Designing a minibinder for an HTH hxlR-type domain-containing protein

Target sequence: MFPRNTDVPVDTDPVTTDDSRDSPLDQACTVLEVVNRISGKWAIGILLLTTRGPMRFTELEREINGISRRMLTLTLRNLERDGLLTRTVHPTVPPRTEYEATPIARELYQTLLALTDWADRHGDTIATARETYDEQRIPTTSRQT

Starting binder sequence: RKSAAEENREFFRENLRMFRKILGGEVEYAERQIRRLEKLPLPPPAAGLALFAILAAAERRAEERRRQ

The predicted pose of the binder on its target:
């Protein structure tokens, strides 16, 4: 749920005058802001599909059930604007446009996958450690049954 | 009307339906993971991250199955 705004463009002007790295833009690219941008209803699927390789608009439309062309267009533009997607126009007849995850989007995907793998490998150990800690702190009175 | 947990459930279920082709034969895996998450009070950003992680893991599992 993104009550703040969802798909509305923030503004049409370029972000201010220069390339300052200490600007509010740097803060807007924190971990939570990045996660928020890929947590949208359509963005996750588009990123996953384009991580496999280049995808055409019609292929994306077909693979994502229920997306309208307008929503697909908007989402693709937002992902390109965020640097997570590259749009390439091939000079064929007729011209073909393809979308592919950028290197930073691929790195994000791998990072999240690694975090999932870590959690899968250590989840039971963490749970056991918590139980052991709690048992040492709490007398075993409730365990007489 | 809707609790936060019900909103999370609807979010996860709708996304599973939309990405069924991506999940391939791992839909049941993803559904099991989502049922575990429905017990957690997840704020929206965390729900999105969890969904992304589940879908990525399901895709890896499907790819590994195709390679044997």
């Amino acid at each position: 749920m993104f009550p703040r705004n969802t798909d509305v463009p923030v503004d049409t002007d370029p972000v201010t005058t220069d390339d300052s790295r200490d600007s509010p833009l740097d803060q807007a690219c924190t971990v939570l802001e990045v996660v928020n941008r890929i947590s949208g209803k359509w963005a996750i699927g588009i990123l996953l599909l384009t991580t496999r390789g280049p995808m055409r608009f019609t292929e994306l439309e077909r693979e994502i059930n229920g997306i309208s062309r307008r929503m697909l267009t908007l989402t693709l533009r937002n992902l390109e604007r965020d640097g997570l997607l590259t749009r390439t126009v091939h000079p064929t007849v007729p011209p073909r446009t393809e979308y592919e995850a950028t290197p930073i989007a691929r790195e994000l995907y791998q990072t999240l996958l690694a975090l999932t793998d870590w959690a899968d490998r250590h989840g039971d150990t963490i749970a056991t450690a918590r139980e052991t800690y709690d048992e040492q702190r709490i007398p075993t009175t409730s365990r007489q049954t | 009307r809707k609790s936060a947990a019900e909103e999370n459930r609807e979010f996860f279920r709708e996304n599973l339906r939309m990405f069924r082709k991506i999940l391939g034969g791992e839909v049941e895996y993803a559904e099991r993971q989502i049922r575990r998450l429905e017990k957690l009070p997840l704020p929206p950003p965390a729900a999105g991250l969890a969904l992304f992680a589940i879908l990525a893991a399901a895709e890896r599992r499907a790819e590994e199955r195709r390679r044997q």

The target is an HTH hxlR-type domain-containing protein, and the binder is a helical miniprotein of 68 residues. The site is mostly helical. Its nonpolar surface includes target Val35, Ile38, Ile44, Leu47, Leu48, Leu49, Leu112 and Leu113, alongside aromatic Trp42 and Tyr109 and polar Lys41, Arg52, Glu63 and Asn65.

None of these binders has been made or assayed; all structures and effects on binding are predictions. Each candidate carries edits to the parent sequence, meaning the best design so far. Edits always concern the binder, and target residues are marked as such.

1. Problem: Binder Leu51 rests on target Ile44, Phe52 on target Ile38, Ile44, Leu48, Tyr109 and Leu112, and Ala56 on target Tyr109 and Leu113. What does Leu51→Val + Phe52→Tyr + Ala56→Val do? Solution: Predicted affinity is higher, and this candidate becomes the parent sequence. Val51 keeps target Ile44, Tyr52 trades target Leu48 and Tyr109 for Leu47, and Val56 adds target Leu112. Binder Arg17 gains a backbone hydrogen bond to target Asn65. Valine may fill space that alanine leaves empty, but no single edit can be credited.

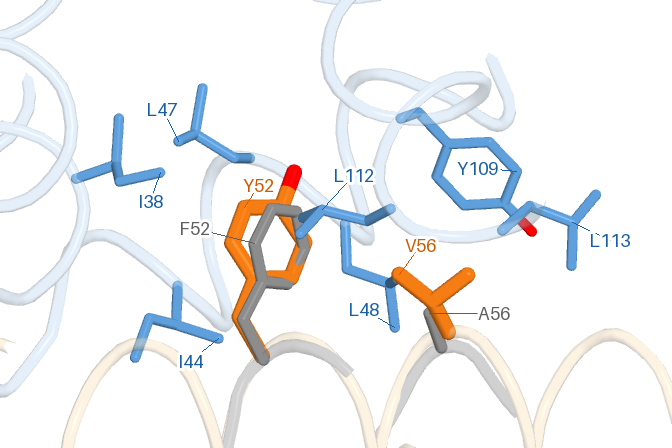
Phe52→Tyr + Ala56→Val, with old side chains in gray, new ones in orange, and target Ile38, Ile44, Leu47, Leu48, Tyr109, Leu112 and Leu113 in blue. The close-ups each come from a single predicted structure, whose polar contacts are dashed; only those that persist from model to model count as bonds in the text.

2. Problem: Binder Phe19 touches target Gly45 and Ile64, Ile22 touches target Gly45 and Leu49, and the binder's own Leu49 meets target Val35. How does Phe19→Leu + Ile22→Phe + Leu49→Val fare? Solution: The combination is predicted to impair binding and is dropped. No reliable bound structure emerges. All three positions remain nonpolar, which suggests that size and shape matter at one or more of them.

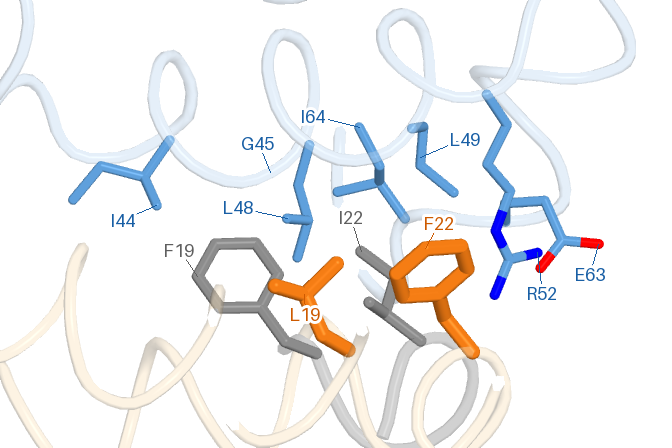
Phe19→Leu + Ile22→Phe near target Ile44, Gly45, Leu48, Leu49 and Ile64.

3. Problem: Binder Val51 lies against target Ile44. What follows from Val51→Phe? Solution: The edit is predicted to improve binding and is kept. Phe51 still meets target Ile44, while binder Leu55 gains that same partner and binder Phe19 reaches target Trp42. The broad ring probably covers the isoleucine more fully than valine does.

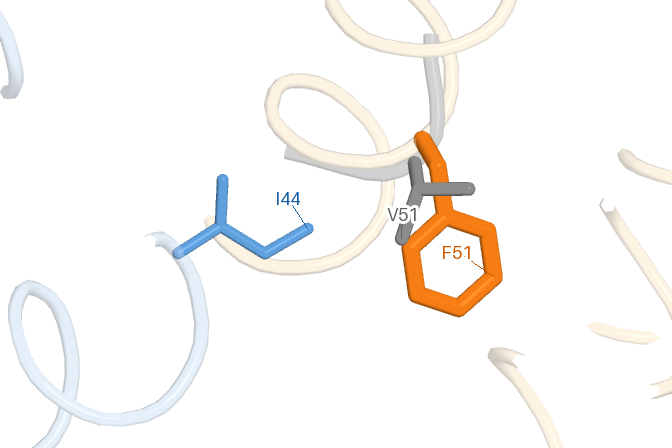
Val51→Phe beside target Ile44.

4. Problem: Binder Ala46 has no steady partner, Tyr52 sits among target Ile38, Ile44, Leu47 and Leu112, and Ala57 touches target Thr116. What is the effect of Ala46→Gly + Tyr52→Phe + Ala57→Glu? Solution: Predicted affinity is much lower, so the parent sequence stays. The binder cannot be placed with confidence. Glycine may loosen the helix, though the lost hydroxyl or added charge could also contribute.

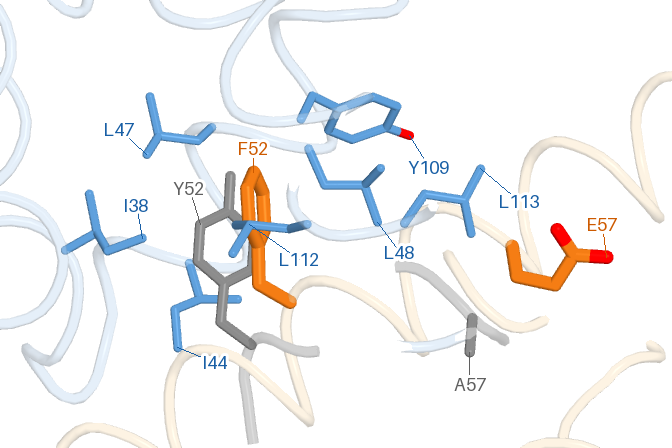
Tyr52→Phe + Ala57→Glu with target Ile38, Ile44, Leu47, Tyr109, Leu112 and Leu113.

5. Problem: Binder Ala57 contacts target Thr116. What does Ala57→Glu do alone? Solution: Predicted affinity is higher, and Glu57 is carried forward. It only grazes target Leu113 and Thr116, and binder Phe19 loses target Trp42, so the contacts do not explain the gain. The loss in candidate 4 now appears to depend on one or both of its other edits.

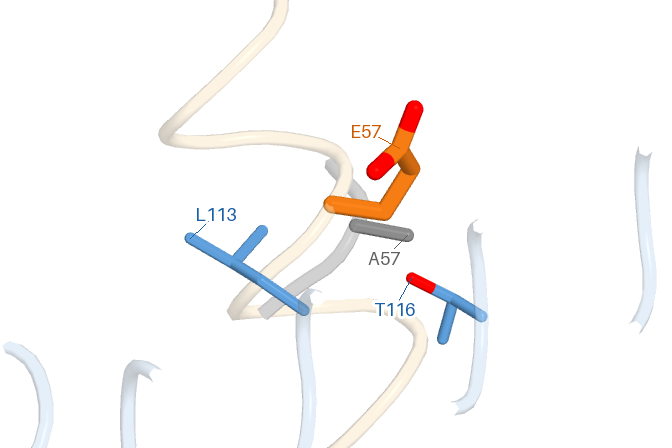
Ala57→Glu beside target Leu113 and Thr116.

6. Problem: Binder Leu55 leans on target Ile44. How does Leu55→Gln change things? Solution: It is predicted to impair binding severely and is discarded. The bound arrangement becomes uncertain. Glutamine is close to leucine in size, so the likely cost is placing a polar amide against a nonpolar surface.

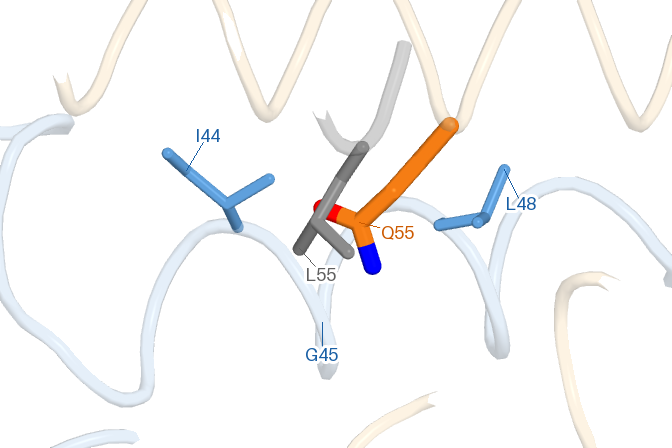
Leu55→Gln with target Ile44, Gly45 and Leu48.

7. Problem: The ring of binder Tyr52 contacts target Ile38, Ile44, Leu47 and Leu112. What happens with Tyr52→Asp? Solution: Predicted affinity is far lower, and tyrosine stays. There is no dependable model of the complex. Aspartate is probably too short to replace the ring, and burying its charge among hydrocarbon side chains would be costly.

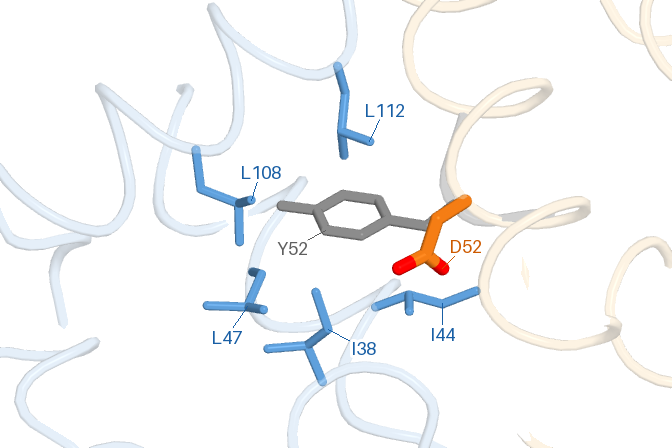
Tyr52→Asp, laid onto the parent's pose, with target Ile38, Ile44, Leu47, Leu108 and Leu112.

8. Problem: Binder Ile22 fits against target Gly45, Leu48 and Leu49, and its backbone hydrogen-bonds to target Arg52. What does Ile22→Asp bring? Solution: The edit is predicted to impair binding greatly and is not kept. No clear binding mode is found. Although aspartate could in principle pair with the arginine, the loss of nonpolar packing seems to outweigh any such attraction.

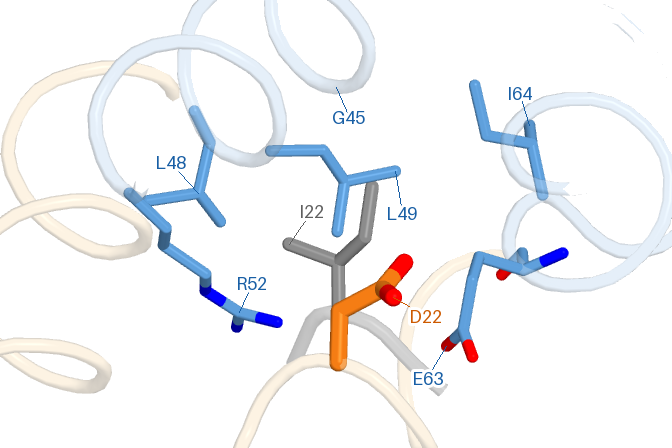
Ile22→Asp near target Gly45, Leu48, Leu49 and Arg52.

9. Problem: Binder Ile22 has those same partners, the backbone of Pro45 hydrogen-bonds to target Ser39, and Glu57 brushes target Leu113 and Thr116. How does Ile22→Trp + Pro45→Leu + Glu57→Arg fare? Solution: Predicted affinity is much lower, leaving the parent sequence unchanged. The new contacts cannot be read reliably. Crowding by tryptophan, loss of proline's rigidity and the charge reversal are all plausible causes that this candidate cannot separate.

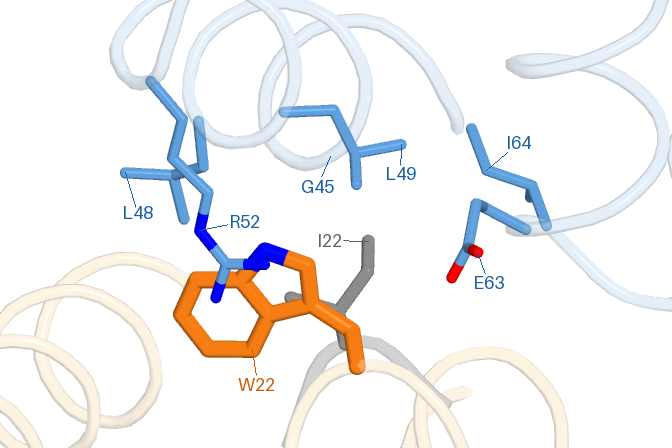
Ile22→Trp near target Gly45, Leu48, Leu49 and Arg52.

10. Problem: Binder Glu14 forms a salt bridge with target Lys41. What is the result of Glu14→Val? Solution: Valine is predicted to impair binding sharply and is set aside. It finds no lasting partner, and binder Phe19 loses target Ile44. The position may need a polar group near the lysine, or the helix may suffer from valine's branching close to the backbone.

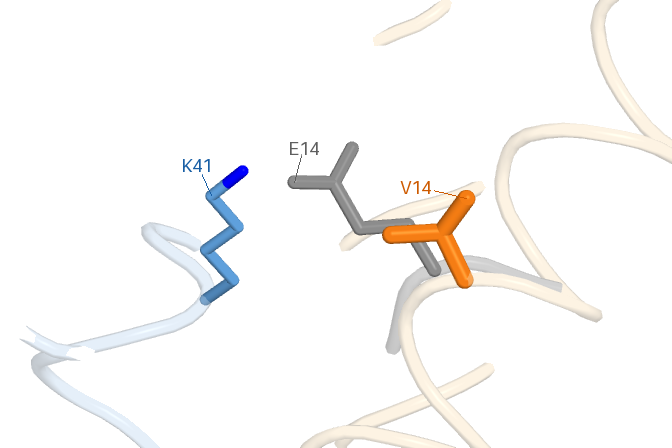
Glu14→Val beside target Lys41.

11. Problem: Binder Pro43 lies in a loop and makes no steady contact with the target. Does Pro43→Ser alter the prediction? Solution: Predicted affinity is far lower, so proline remains. Serine makes no steady contact either, leaving the loss unexplained by the interface. Proline may hold the loop in a shape that positions the following helix.

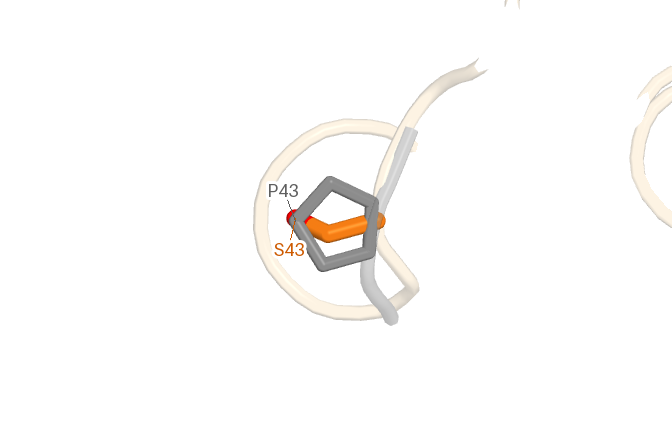
Pro43→Ser, with no target residue near enough to draw.

12. Problem: Binder Glu57 lightly touches target Leu113 and Thr116. What comes of Glu57→Thr? Solution: This candidate has much lower predicted affinity and is dropped. Thr57 just reaches target Thr116, and binder Leu49 gains target Leu112, neither of which accounts for the decline. Threonine favors helices less than alanine or glutamate does, which offers one possible reason.

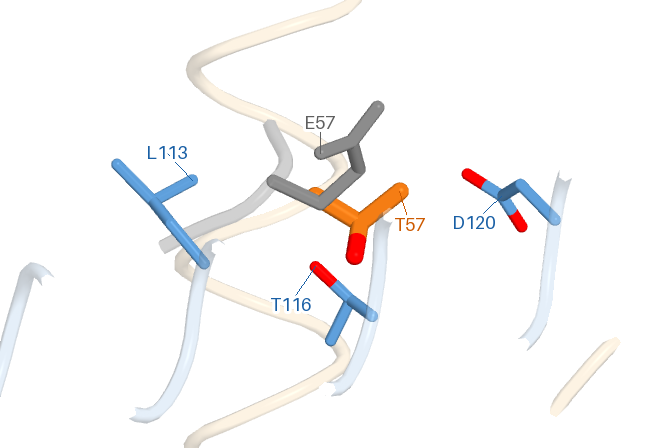
Glu57→Thr with target Leu113, Thr116 and Asp120.

13. Problem: Binder Glu14 pairs its charge with target Lys41. What does Glu14→Gln do? Solution: It is predicted to improve binding and enters the parent sequence. Gln14 makes only glancing contact with the lysine, while binder Leu49 picks up target Leu112. The salt bridge is evidently dispensable. Taken with the valine result, this suggests a preference for a long, polar side chain that suits a helix.

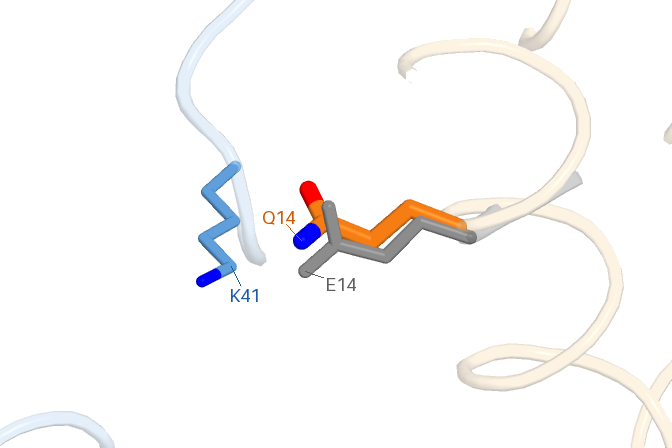
Glu14→Gln beside target Lys41.

14. Problem: Binder Pro45, near the start of the fourth helix, has a backbone hydrogen bond to target Ser39. How does Pro45→Lys fare? Solution: Predicted affinity is far lower, and the edit is left behind. Lys45 lies against target Asn36, the hydrogen bond disappears, and binder Tyr52 loses target Leu108. Proline probably helps set how this helix meets the target.

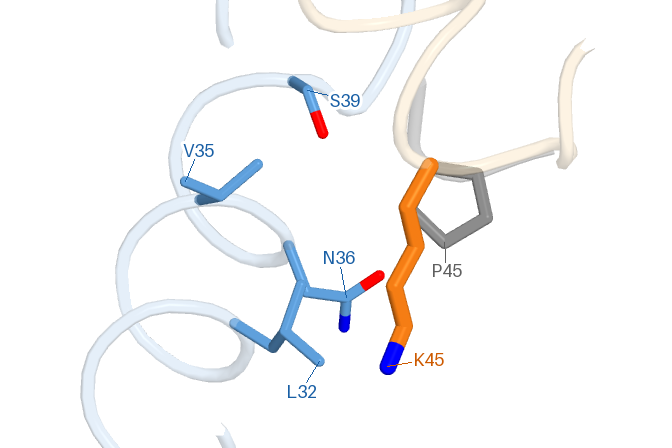
Pro45→Lys with target Leu32, Val35, Asn36 and Ser39.

15. Problem: Binder Leu49 contacts target Val35 and Leu112, Leu55 contacts target Ile44 and Leu48, and Glu57 now rests on target Thr116. What follows from Leu49→Lys + Leu55→Ile + Glu57→Ser? Solution: Together they are predicted to impair binding heavily, and none is retained. The binder's placement is unresolved. Lysine on a nonpolar patch is a reasonable suspect, but isoleucine and serine could also disturb packing or weaken the helix.

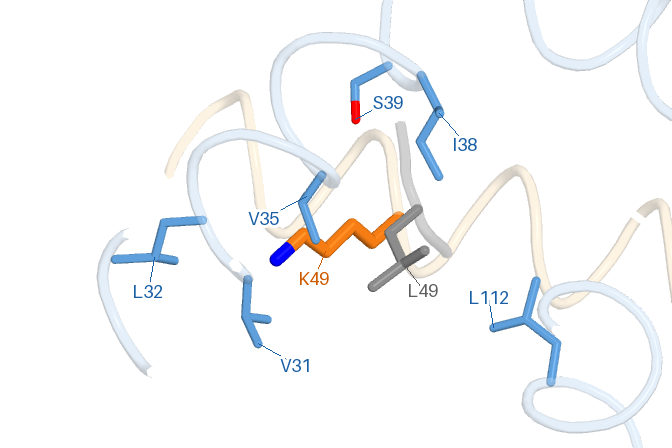
Leu49→Lys, laid onto the parent's pose, with target Val31, Leu32, Val35, Ile38, Ser39 and Leu112.

16. Problem: Binder Tyr52 nestles among target Ile38, Ile44, Leu47, Leu108 and Leu112. What does Tyr52→Phe do alone? Solution: Predicted affinity is much lower, and the parent sequence stands. No trustworthy complex is obtained. Removing the hydroxyl is enough to cause the loss in this sequence, although no hydrogen bond from it to the target is seen that would explain why.

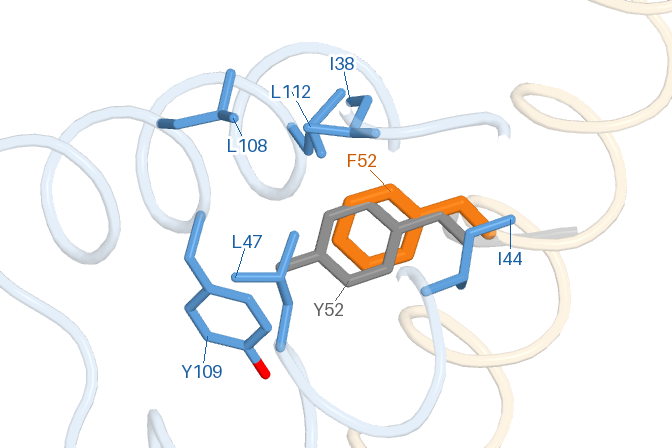
Tyr52→Phe among target Ile38, Ile44, Leu47, Leu108, Tyr109 and Leu112.

17. Problem: Binder Phe19 touches target Ile44, Gly45 and Ile64, Phe51 covers target Ile44, and Tyr52 occupies the same nonpolar patch as before. What is the effect of Phe19→Ala + Phe51→His + Tyr52→Ser? Solution: The set is predicted to impair binding greatly and is rejected. Its bound geometry is uncertain. Removing two large rings and making a third more polar probably sacrifices too much packing, though each edit's share is unknown.

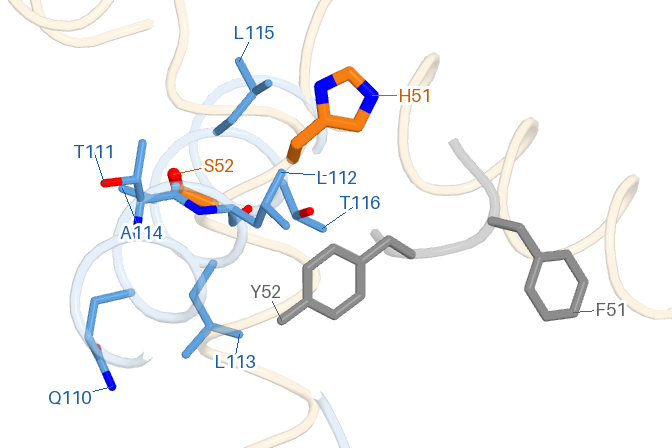
Phe51→His + Tyr52→Ser, laid onto the parent's pose, with target residues Gln110 through Thr116.

18. Problem: Binder Leu16 and Leu37, in the second and third helices, lack steady target contacts, while Tyr52 meets target Ile38, Ile44, Leu47, Leu108 and Leu112. How does Leu16→Pro + Leu37→Val + Tyr52→Phe fare? Solution: Predicted affinity is higher, and all three edits are kept. Pro16 and Val37 also lack steady contacts, and Phe52 exchanges target Leu108 for Tyr109. Binder Phe11 gains target Lys41, Trp42 and Ile64, as binder Met18 releases the first two and binder Arg17 loses its bond to target Asn65. Proline may reshape the start of the second helix and bring Phe11 into the site. Since Tyr52→Phe alone is unfavorable, one or both accompanying edits appear to change its setting.

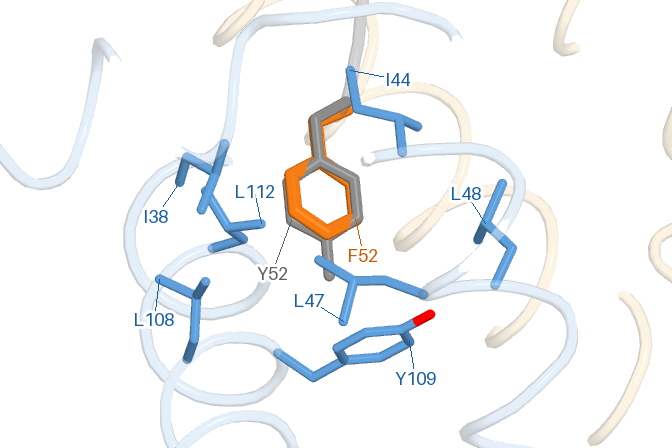
Tyr52→Phe among target Ile38, Ile44, Leu47, Leu48, Leu108, Tyr109 and Leu112.

Candidate 18 is the best design overall, with far higher predicted affinity than the start. Its net edits are Glu14→Gln + Leu16→Pro + Leu37→Val + Leu51→Phe + Ala56→Val + Ala57→Glu, with position 52 back at phenylalanine.

Final binder sequence: RKSAAEENREFFRQNPRMFRKILGGEVEYAERQIRRVEKLPLPPPAAGLAFFAILVEAERRAEERRRQ

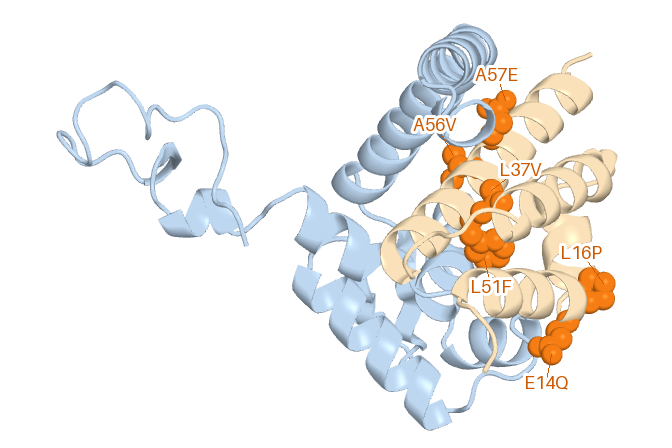
The final complex, with the target in pale blue, the binder in pale orange, and side chains that differ from the start as orange spheres.

The predictions favor a binder that lays a nonpolar helical face across this target. Binder Leu49 covers target Val35, Phe51 covers target Ile44, Leu55 meets target Leu48, and Val56 meets target Tyr109 and Leu113. At the center, position 52 calls for an aromatic ring against target Ile38, Ile44, Leu47 and Leu112. Whether tyrosine or phenylalanine serves better seems to depend on the rest of the binder.

Beside that face, the favored design sets binder Ile22 against target Leu48, Leu49 and Arg52, and binder Phe11 against target Lys41, Trp42 and Ile64. Binder Lys21 pairs with target Glu63, and binder Gln14 and Asn15 hydrogen-bond to target Asn65. Of the residues tried, glutamine is preferred at binder position 14 and glutamate at 57, even though the latter ends up near the like charge of target Asp120.

The predictions disfavor aspartate at binder positions 22 and 52, glutamine at 55, and branched valine at 14 or threonine at 57. They also favor keeping binder Pro43 and Pro45, which probably position the main binding helix.